Student: The target is a bacterial arsenate reductase: MPLTVTLYHNNRCSKSRAALSLLQVRGVKTKVVDYLHSPPSFDELQSIFEKLGAESPRVMMRVKDDLYCELGLDNPDLSNDDLLRAVAEHPKLLERPIVVSGDKAAIGRPLENIEALL

The starting nanobody is: QVQLQESGGGLVQAGGSLRLSCAASGHIREFEEVGWFRQAPGKEREFVGAIVIKFDVTSYADSVKDRFTISRDNAKNTVYLEMNNLKPEDTAVYYCAAEDEDGDGDYDGDDAGYWGQGTQVTVSS

In silico complex, binder last:
């Protein structure tokens, strides 16, 4: 079966454009989610986090963004659910690009993480 | 250190064409992306378009799509912005910017690693 991947994309981000370019050149069928205008729900974010296999949702967050600091999200007492709800409430906090392929996901920083999924 | 220099700006009548050049002092093949941005007086700098170097894939802002084309010449270490059917609202200082693999890529913040000095494009009615 041809595999369709999901790309969480911001066209104003060069790394996100690089990921889309890679998927296009490799001929991978891609569902593009403009996450700033079609924000993922908390349940979608939990699914992404599970597929990333990381210990903290912070890997999928823009931890250097001013809003991250303003919301105090560096507090180590915050739970994983607290962090994922913050991203659901503030979609600009989502790190990009993210590709989901089946039961796995990768963050394209560096781009080779996405190549490894393909 | 890599330096970028734009050229090719000027005064043109509406409906006309210009080609801007972004010359790099280093090898453009080593960037992940080269982009074009513009800033009109009193407005924020906005994205115009970019080329992802490794894959030769271009993308454009909706306002310029179908009128502007980005290309490159690796031998000259130059990226071009071909602007056709120019409108007065295209009047701005145009900047090129380059991003390497280590950059954050955040158009909203700060994150092209290298910027040119800008070239003025003025479109009269």
């Amino acid at each position: 079966m041809p595999l369709t991947v999901t790309l969480y994309h911001n066209n104003r981000c060069s790394k996100s454009r690089a990921a889309l370019s890679l998927l296009q050149v490799r001929g991978v069928k891609t569902k593009v989610v403009d996450y700033l205008h079609s924000p993922p729900s908390f349940d979608e974010l939990q699914s992404i986090f599970e597929k990333l296999g990381a210990e903290s949702p912070r890997v999928m967050m823009r931890v250097k963004d001013d809003l991250y600091c303003e919301l105090g999200l560096d507090n180590p007492d915050l739970s994983n659910d607290d962090l994922l709800r913050a991203v659901a409430e503030h979609p600009k906090l989502l790190e990009r690009p993210i590709v989901v392929s089946g039961d796995k996901a990768a963050i394209g920083r560096p781009l080779e993480n996405i190549e490894a999924l393909l | 250190q890599v330096q970028l220099q734009e050229s090719g700006g000027g005064l043109v009548q509406a409906g006309g064409s210009l080609r801007l050049s972004c010359a790099a002092s280093g090898h453009i093949r080593e960037f992940e992306e080269v982009g074009w941005f513009r800033q009109a007086p009193g407005k924020e700098r906005e994205f115009v378009g970019a080329i992802v170097i490794k894959f030769d894939v271009t993308s454009y802002a909706d306002s310029v799509k179908d009128r502007f084309t980005i290309s490159r010449d690796n031998a000259k270490n130059t990226v071009y912005l071909e602007m056709n059917n120019l409108k007065p609202e295209d009047t701005a200082v145009y900047y090129c910017a380059a991003e390497d693999e280590d950059g954050d890529g955040d158009y909203d913040g700060d994150d092209a690693g290298y910027w040119g000095q800008g070239t003025q494009v003025t479109v009269s009615s």

Tutor: All structures and binding effects here are inferred by computation, not measured.

Student: Numbering each chain sequentially, what does G103S/D104Y in the binder's CDR3 do?

Tutor: It ranks higher than the start and is carried forward. Asp104 sits near the target's like-charged Glu95, whereas Tyr104 hydrogen-bonds to target Arg62, Glu95 and Arg96 and rests against Arg109. Ser103 adds a backbone hydrogen bond with target Lys15. Relieving repulsion may help, but neither replacement can be credited alone.

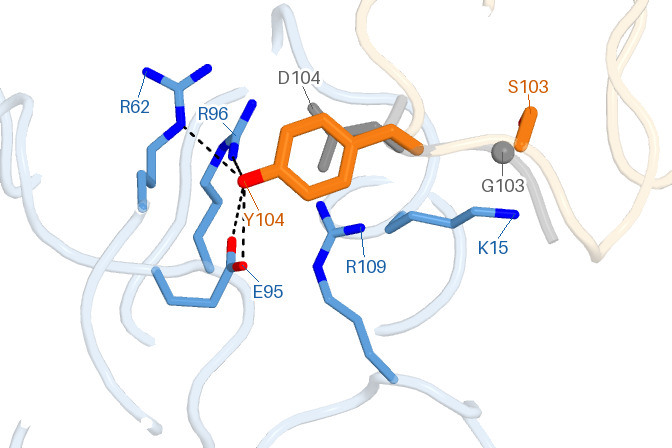
G103S/D104Y, with old side chains gray, new ones orange, and target Lys15, Arg62, Glu95, Arg96 and Arg109 blue. In every panel, a dashed line is a polar contact in that particular model; some don't hold up in repeat predictions, and the text doesn't count them.

Student: What about S103T/D106Q in the same loop?

Tutor: That ranks far lower than the best design so far. Neutral Gln106 gives up Asp106's salt bridges with target Arg62 and Arg96, making only a backbone hydrogen bond with Arg62. Thr103 loses the bond with target Lys15, and the binder shifts. The missing charge is a plausible cause, though not isolated.

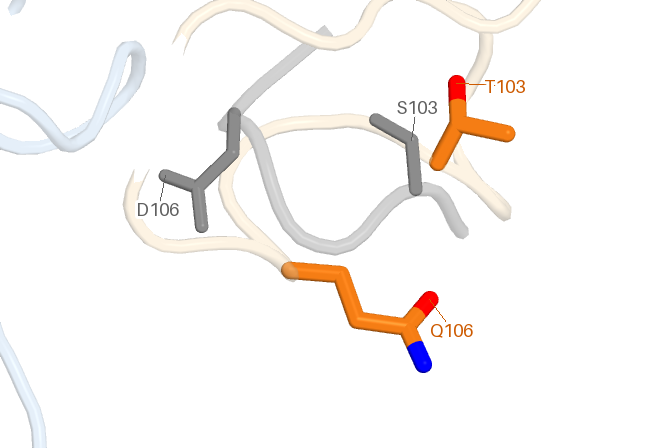
S103T/D106Q, with the old binder overlaid on the new pose.

Student: How does F55W/Y107W fare?

Tutor: It comes out far behind in the prediction. In CDR2, Phe55 lies on a largely hydrophobic patch of target Ser21, Leu22, Val25 and Leu111, while Tyr107 in CDR3 only grazes the target. The tryptophans may be too bulky, but the variant cannot be placed reliably, so its contacts are unknown.

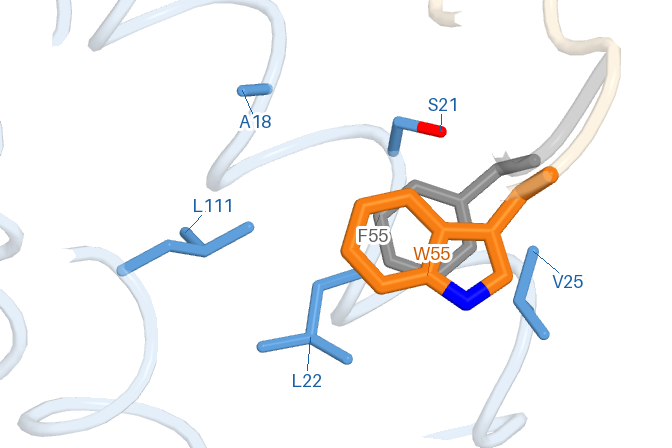
F55W beside target Ala18, Ser21, Leu22, Val25 and Leu111.

Student: And V52I/E101D?

Tutor: It is predicted to bind far worse. Val52 in CDR2 nestles against Arg17, Ala18 and Ser21 on a target helix, and Glu101 in CDR3 makes a backbone hydrogen bond with target Lys15. Both replacements preserve chemistry while altering size, which suggests a tight fit somewhere, but no dependable pose emerges to show where.

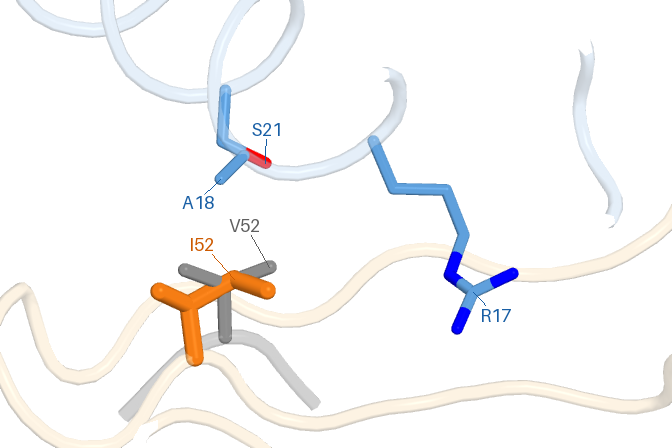
V52I beside target Arg17, Ala18 and Ser21.

Student: What happens with F55I?

Tutor: The design ranks far lower. Of the patch that Phe55 covers, Ile55 keeps only target Leu22, and binder Val52 loses touch with target Arg17 and Ser21. A flat ring probably spans this surface better than a smaller, branched side chain.

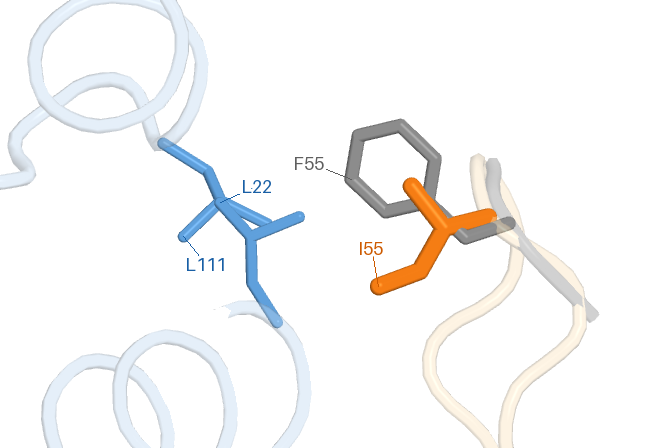
F55I near target Leu22 and Leu111, with the old binder overlaid on the new pose.

Student: What does E33R do in CDR1?

Tutor: Predicted binding is far worse. Glu33 touches target Ser14 and forms a salt bridge with target Arg17. The variant has no trustworthy pose, but reversing the charge presumably turns that attraction into repulsion.

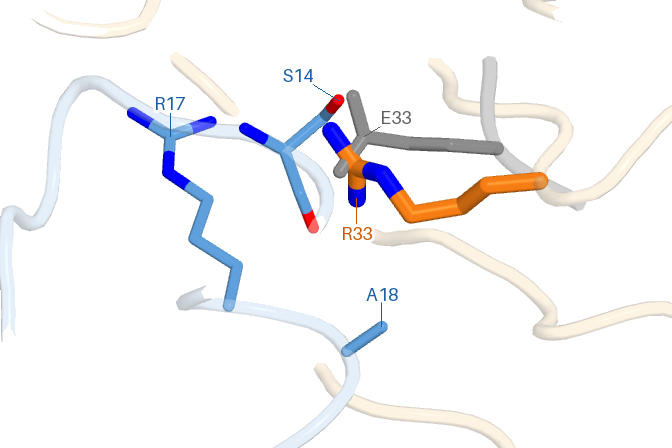
E33R beside target Ser14, Arg17 and Ala18.

Student: How about F55W/V57I in CDR2?

Tutor: The pair falls far behind in the prediction. Trp55 keeps target Leu22 and Leu111 but trades Ser21 and Val25 for Glu112 and Glu115. Where Val57 touches only target Ser21, Ile57 also reaches Leu22 and Val25. Yet the binder shifts, and its Val52 leaves target Arg17 and Ser21, so the added bulk may displace existing contacts.

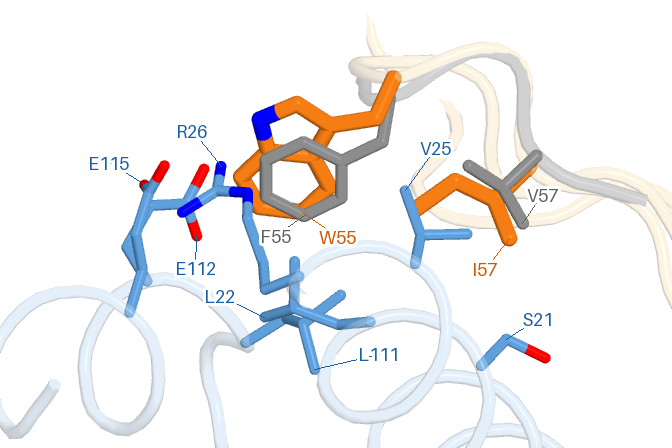
F55W/V57I near target Ser21, Leu22, Val25, Leu111, Glu112 and Glu115, with the old binder overlaid on the new pose.

Student: Still building on G103S/D104Y, what does E32F do?

Tutor: It comes out ahead in the prediction and becomes the best design so far. This CDR1 position exchanges a salt bridge with target Lys15 for packing against Lys15 and Ala18. Lysine's long hydrocarbon stem can support a ring, which may be worth more here than the charge pair. Binder Lys54 also gains a salt bridge with target Glu112, although binder Val52 loses some packing.

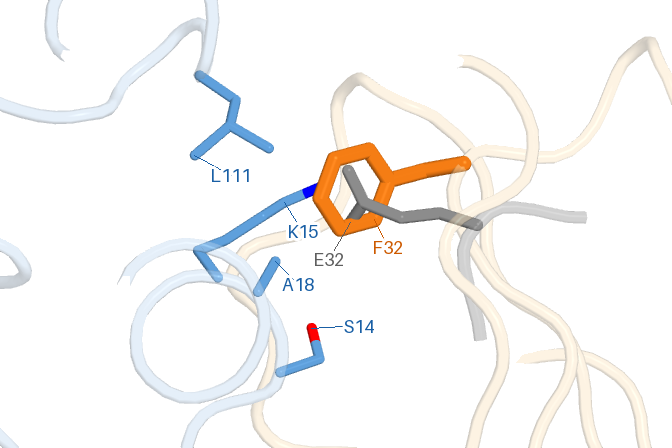
E32F beside target Ser14, Lys15, Ala18 and Leu111.

Student: And Y107L on that design?

Tutor: It ranks far lower. Tyr107 only brushes target Ser14 and Arg17, yet the leucine variant cannot be placed with confidence. The contacts don't explain this; perhaps tyrosine supports the shape of CDR3.

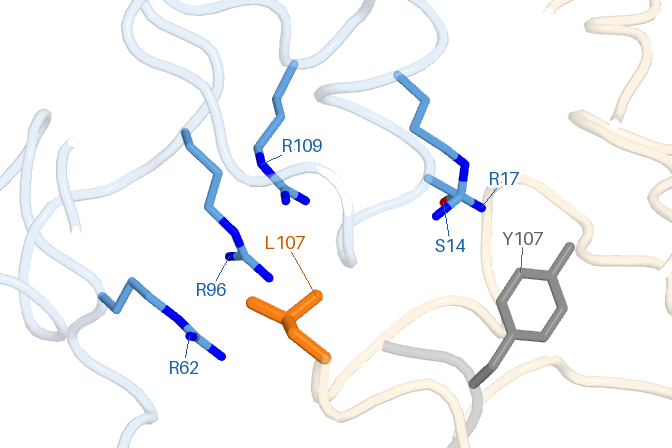
Y107L overlaid on the earlier pose, with target Ser14, Arg17, Arg62, Arg96 and Arg109.

Student: What comes of F32L/Y107M?

Tutor: This too is predicted to bind far worse. Like Phe32, Leu32 lies against target Lys15 and Ala18, and Met107 gains packing with target Ser14. Binder Lys54 switches its salt bridge from target Glu112 to Glu115. These changes hardly account for so large a drop, and either lost ring could matter.

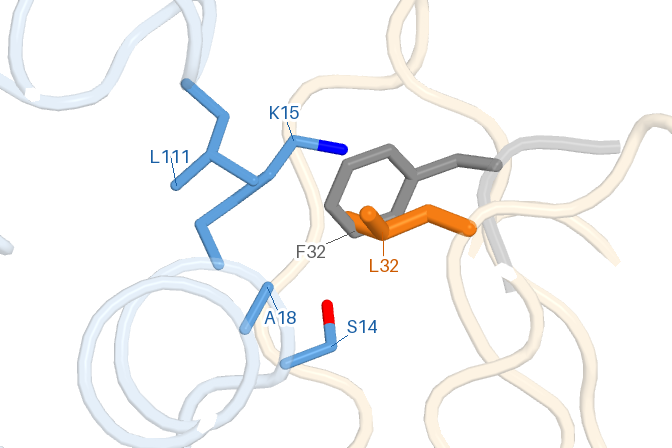
F32L beside target Ser14, Lys15, Ala18 and Leu111.

Student: What about Y104F?

Tutor: The prediction puts it far behind. By this round, Tyr104's only steady contact is a backbone hydrogen bond with target Arg109. Phe104 holds none, the binder moves, and its Phe32 parts from target Lys15. The hydroxyl seems important, though that backbone bond doesn't reveal why.

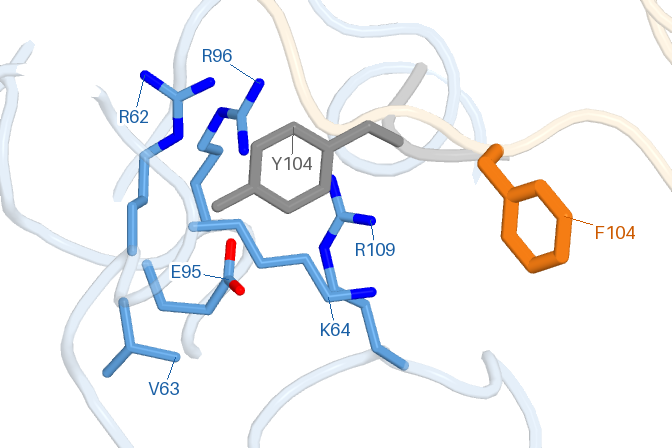
Y104F among target Arg62, Lys64, Glu95, Arg96 and Arg109.

Student: How does S59N in CDR2 do?

Tutor: It ranks higher and is kept. Ser59 scarcely reaches target Arg17 and Ser21, whereas Asn59 hydrogen-bonds to Ser21, probably because its longer amide side chain closes the gap. Binder Tyr104 also gains a backbone hydrogen bond with target Arg96.

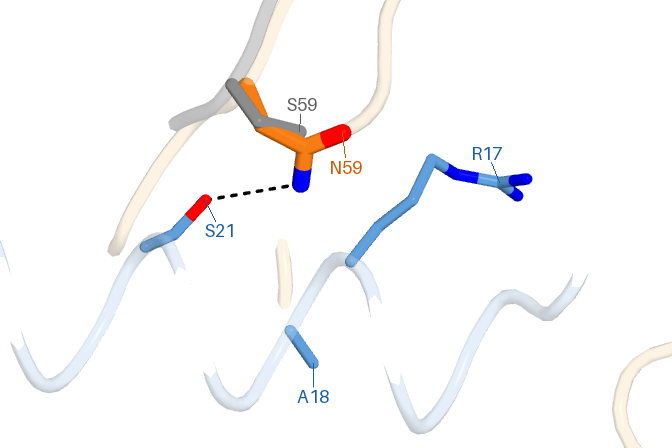
S59N beside target Arg17, Ala18 and Ser21.

Student: And Y104D/D111Q in CDR3?

Tutor: It is predicted to bind worse than the best design so far. Asp104 keeps the backbone bonds and forms salt bridges with target Arg62 and Arg96, but loses tyrosine's packing against target Lys64 and brings a negative charge near Glu95. Asp111 has no lasting contact, and Gln111 merely skims target Lys64.

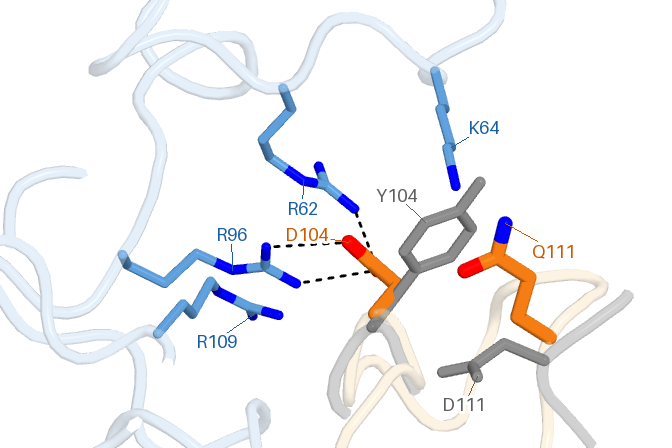
Y104D/D111Q with target Arg62, Lys64, Arg96 and Arg109.

Student: What does F32E/Y104Q do?

Tutor: It ranks far lower. Glu32 regains the salt bridge with target Lys15 but gives up the ring's packing there and on Ala18. Gln104 retains the backbone bond with target Arg109 while losing Lys64 and Arg96. The earlier E32F round suggests that position 32 contributes to the drop.

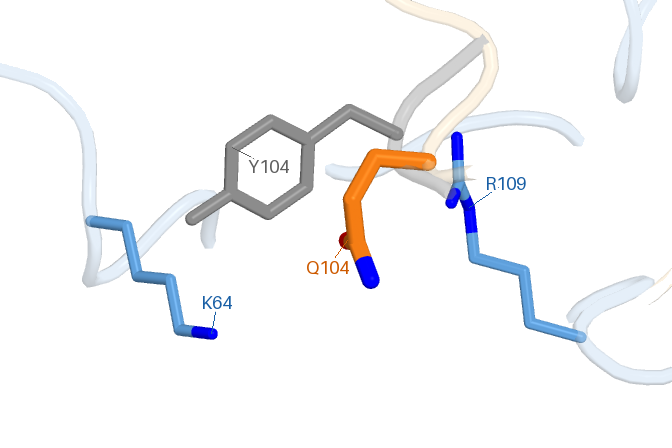
Y104Q beside target Lys64 and Arg109.

Student: And Y104D alone?

Tutor: It comes out behind in the prediction, so the paired version's drop does not require D111Q. Asp104 again pairs with target Arg62 and Arg96, loses Lys64 and sits near Glu95, while binder Thr58 loses a backbone bond with target Ser21. Repulsion and lost contacts appear to outweigh the salt bridges.

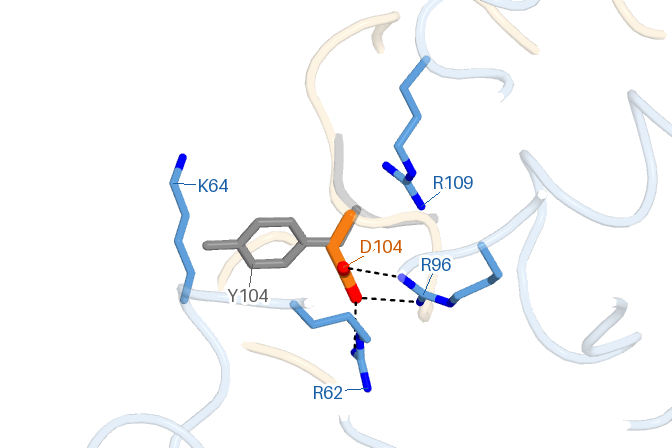
Y104D beside target Arg62, Lys64, Arg96 and Arg109.

Student: Which design is best overall?

Tutor: The one carrying E32F/S59N/G103S/D104Y, which ranks far higher than the start and has a confidently predicted interface: QVQLQESGGGLVQAGGSLRLSCAASGHIREFFEVGWFRQAPGKEREFVGAIVIKFDVTNYADSVKDRFTISRDNAKNTVYLEMNNLKPEDTAVYYCAAEDEDSYGDYDGDDAGYWGQGTQVTVSS

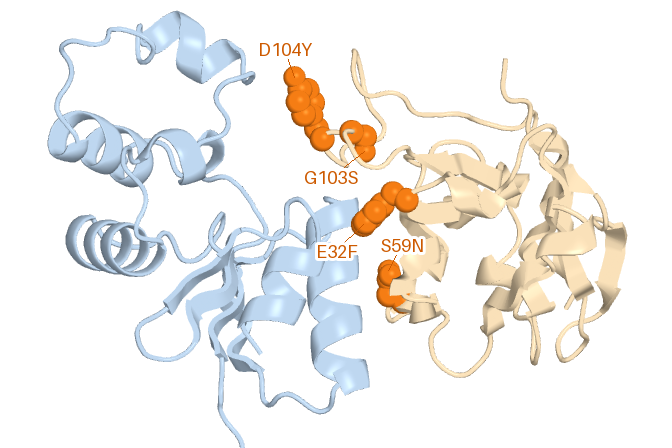
The final complex, with the target pale blue, the binder pale orange and the E32F/S59N/G103S/D104Y side chains as orange spheres.

Student: What does this target want from a binder?

Tutor: The predictions favor acidic side chains facing its arginines: Glu33 at target Arg17, and Asp106 at target Arg62 and Arg96. They favor phenylalanine at binder position 32, against target Lys15 and Ala18, and at 55, against Leu22 and Leu111. Along the target's Ala18 to Val25 helix, they favor the binder's compact Val52 and Val57, with Asn59 hydrogen-bonding to target Ser21. In CDR3, which makes backbone bonds with target Ser14, Lys15, Arg96 and Arg109, they favor tyrosine at 104 and at the lightly contacting 107.

They argue against reversing the charge at binder position 33, isoleucine at 55, phenylalanine or aspartate at 104, and leucine at 107. Enlarging CDR2's hydrophobic residues or neutralizing Asp106 also looks unfavorable, though that evidence comes only from paired replacements.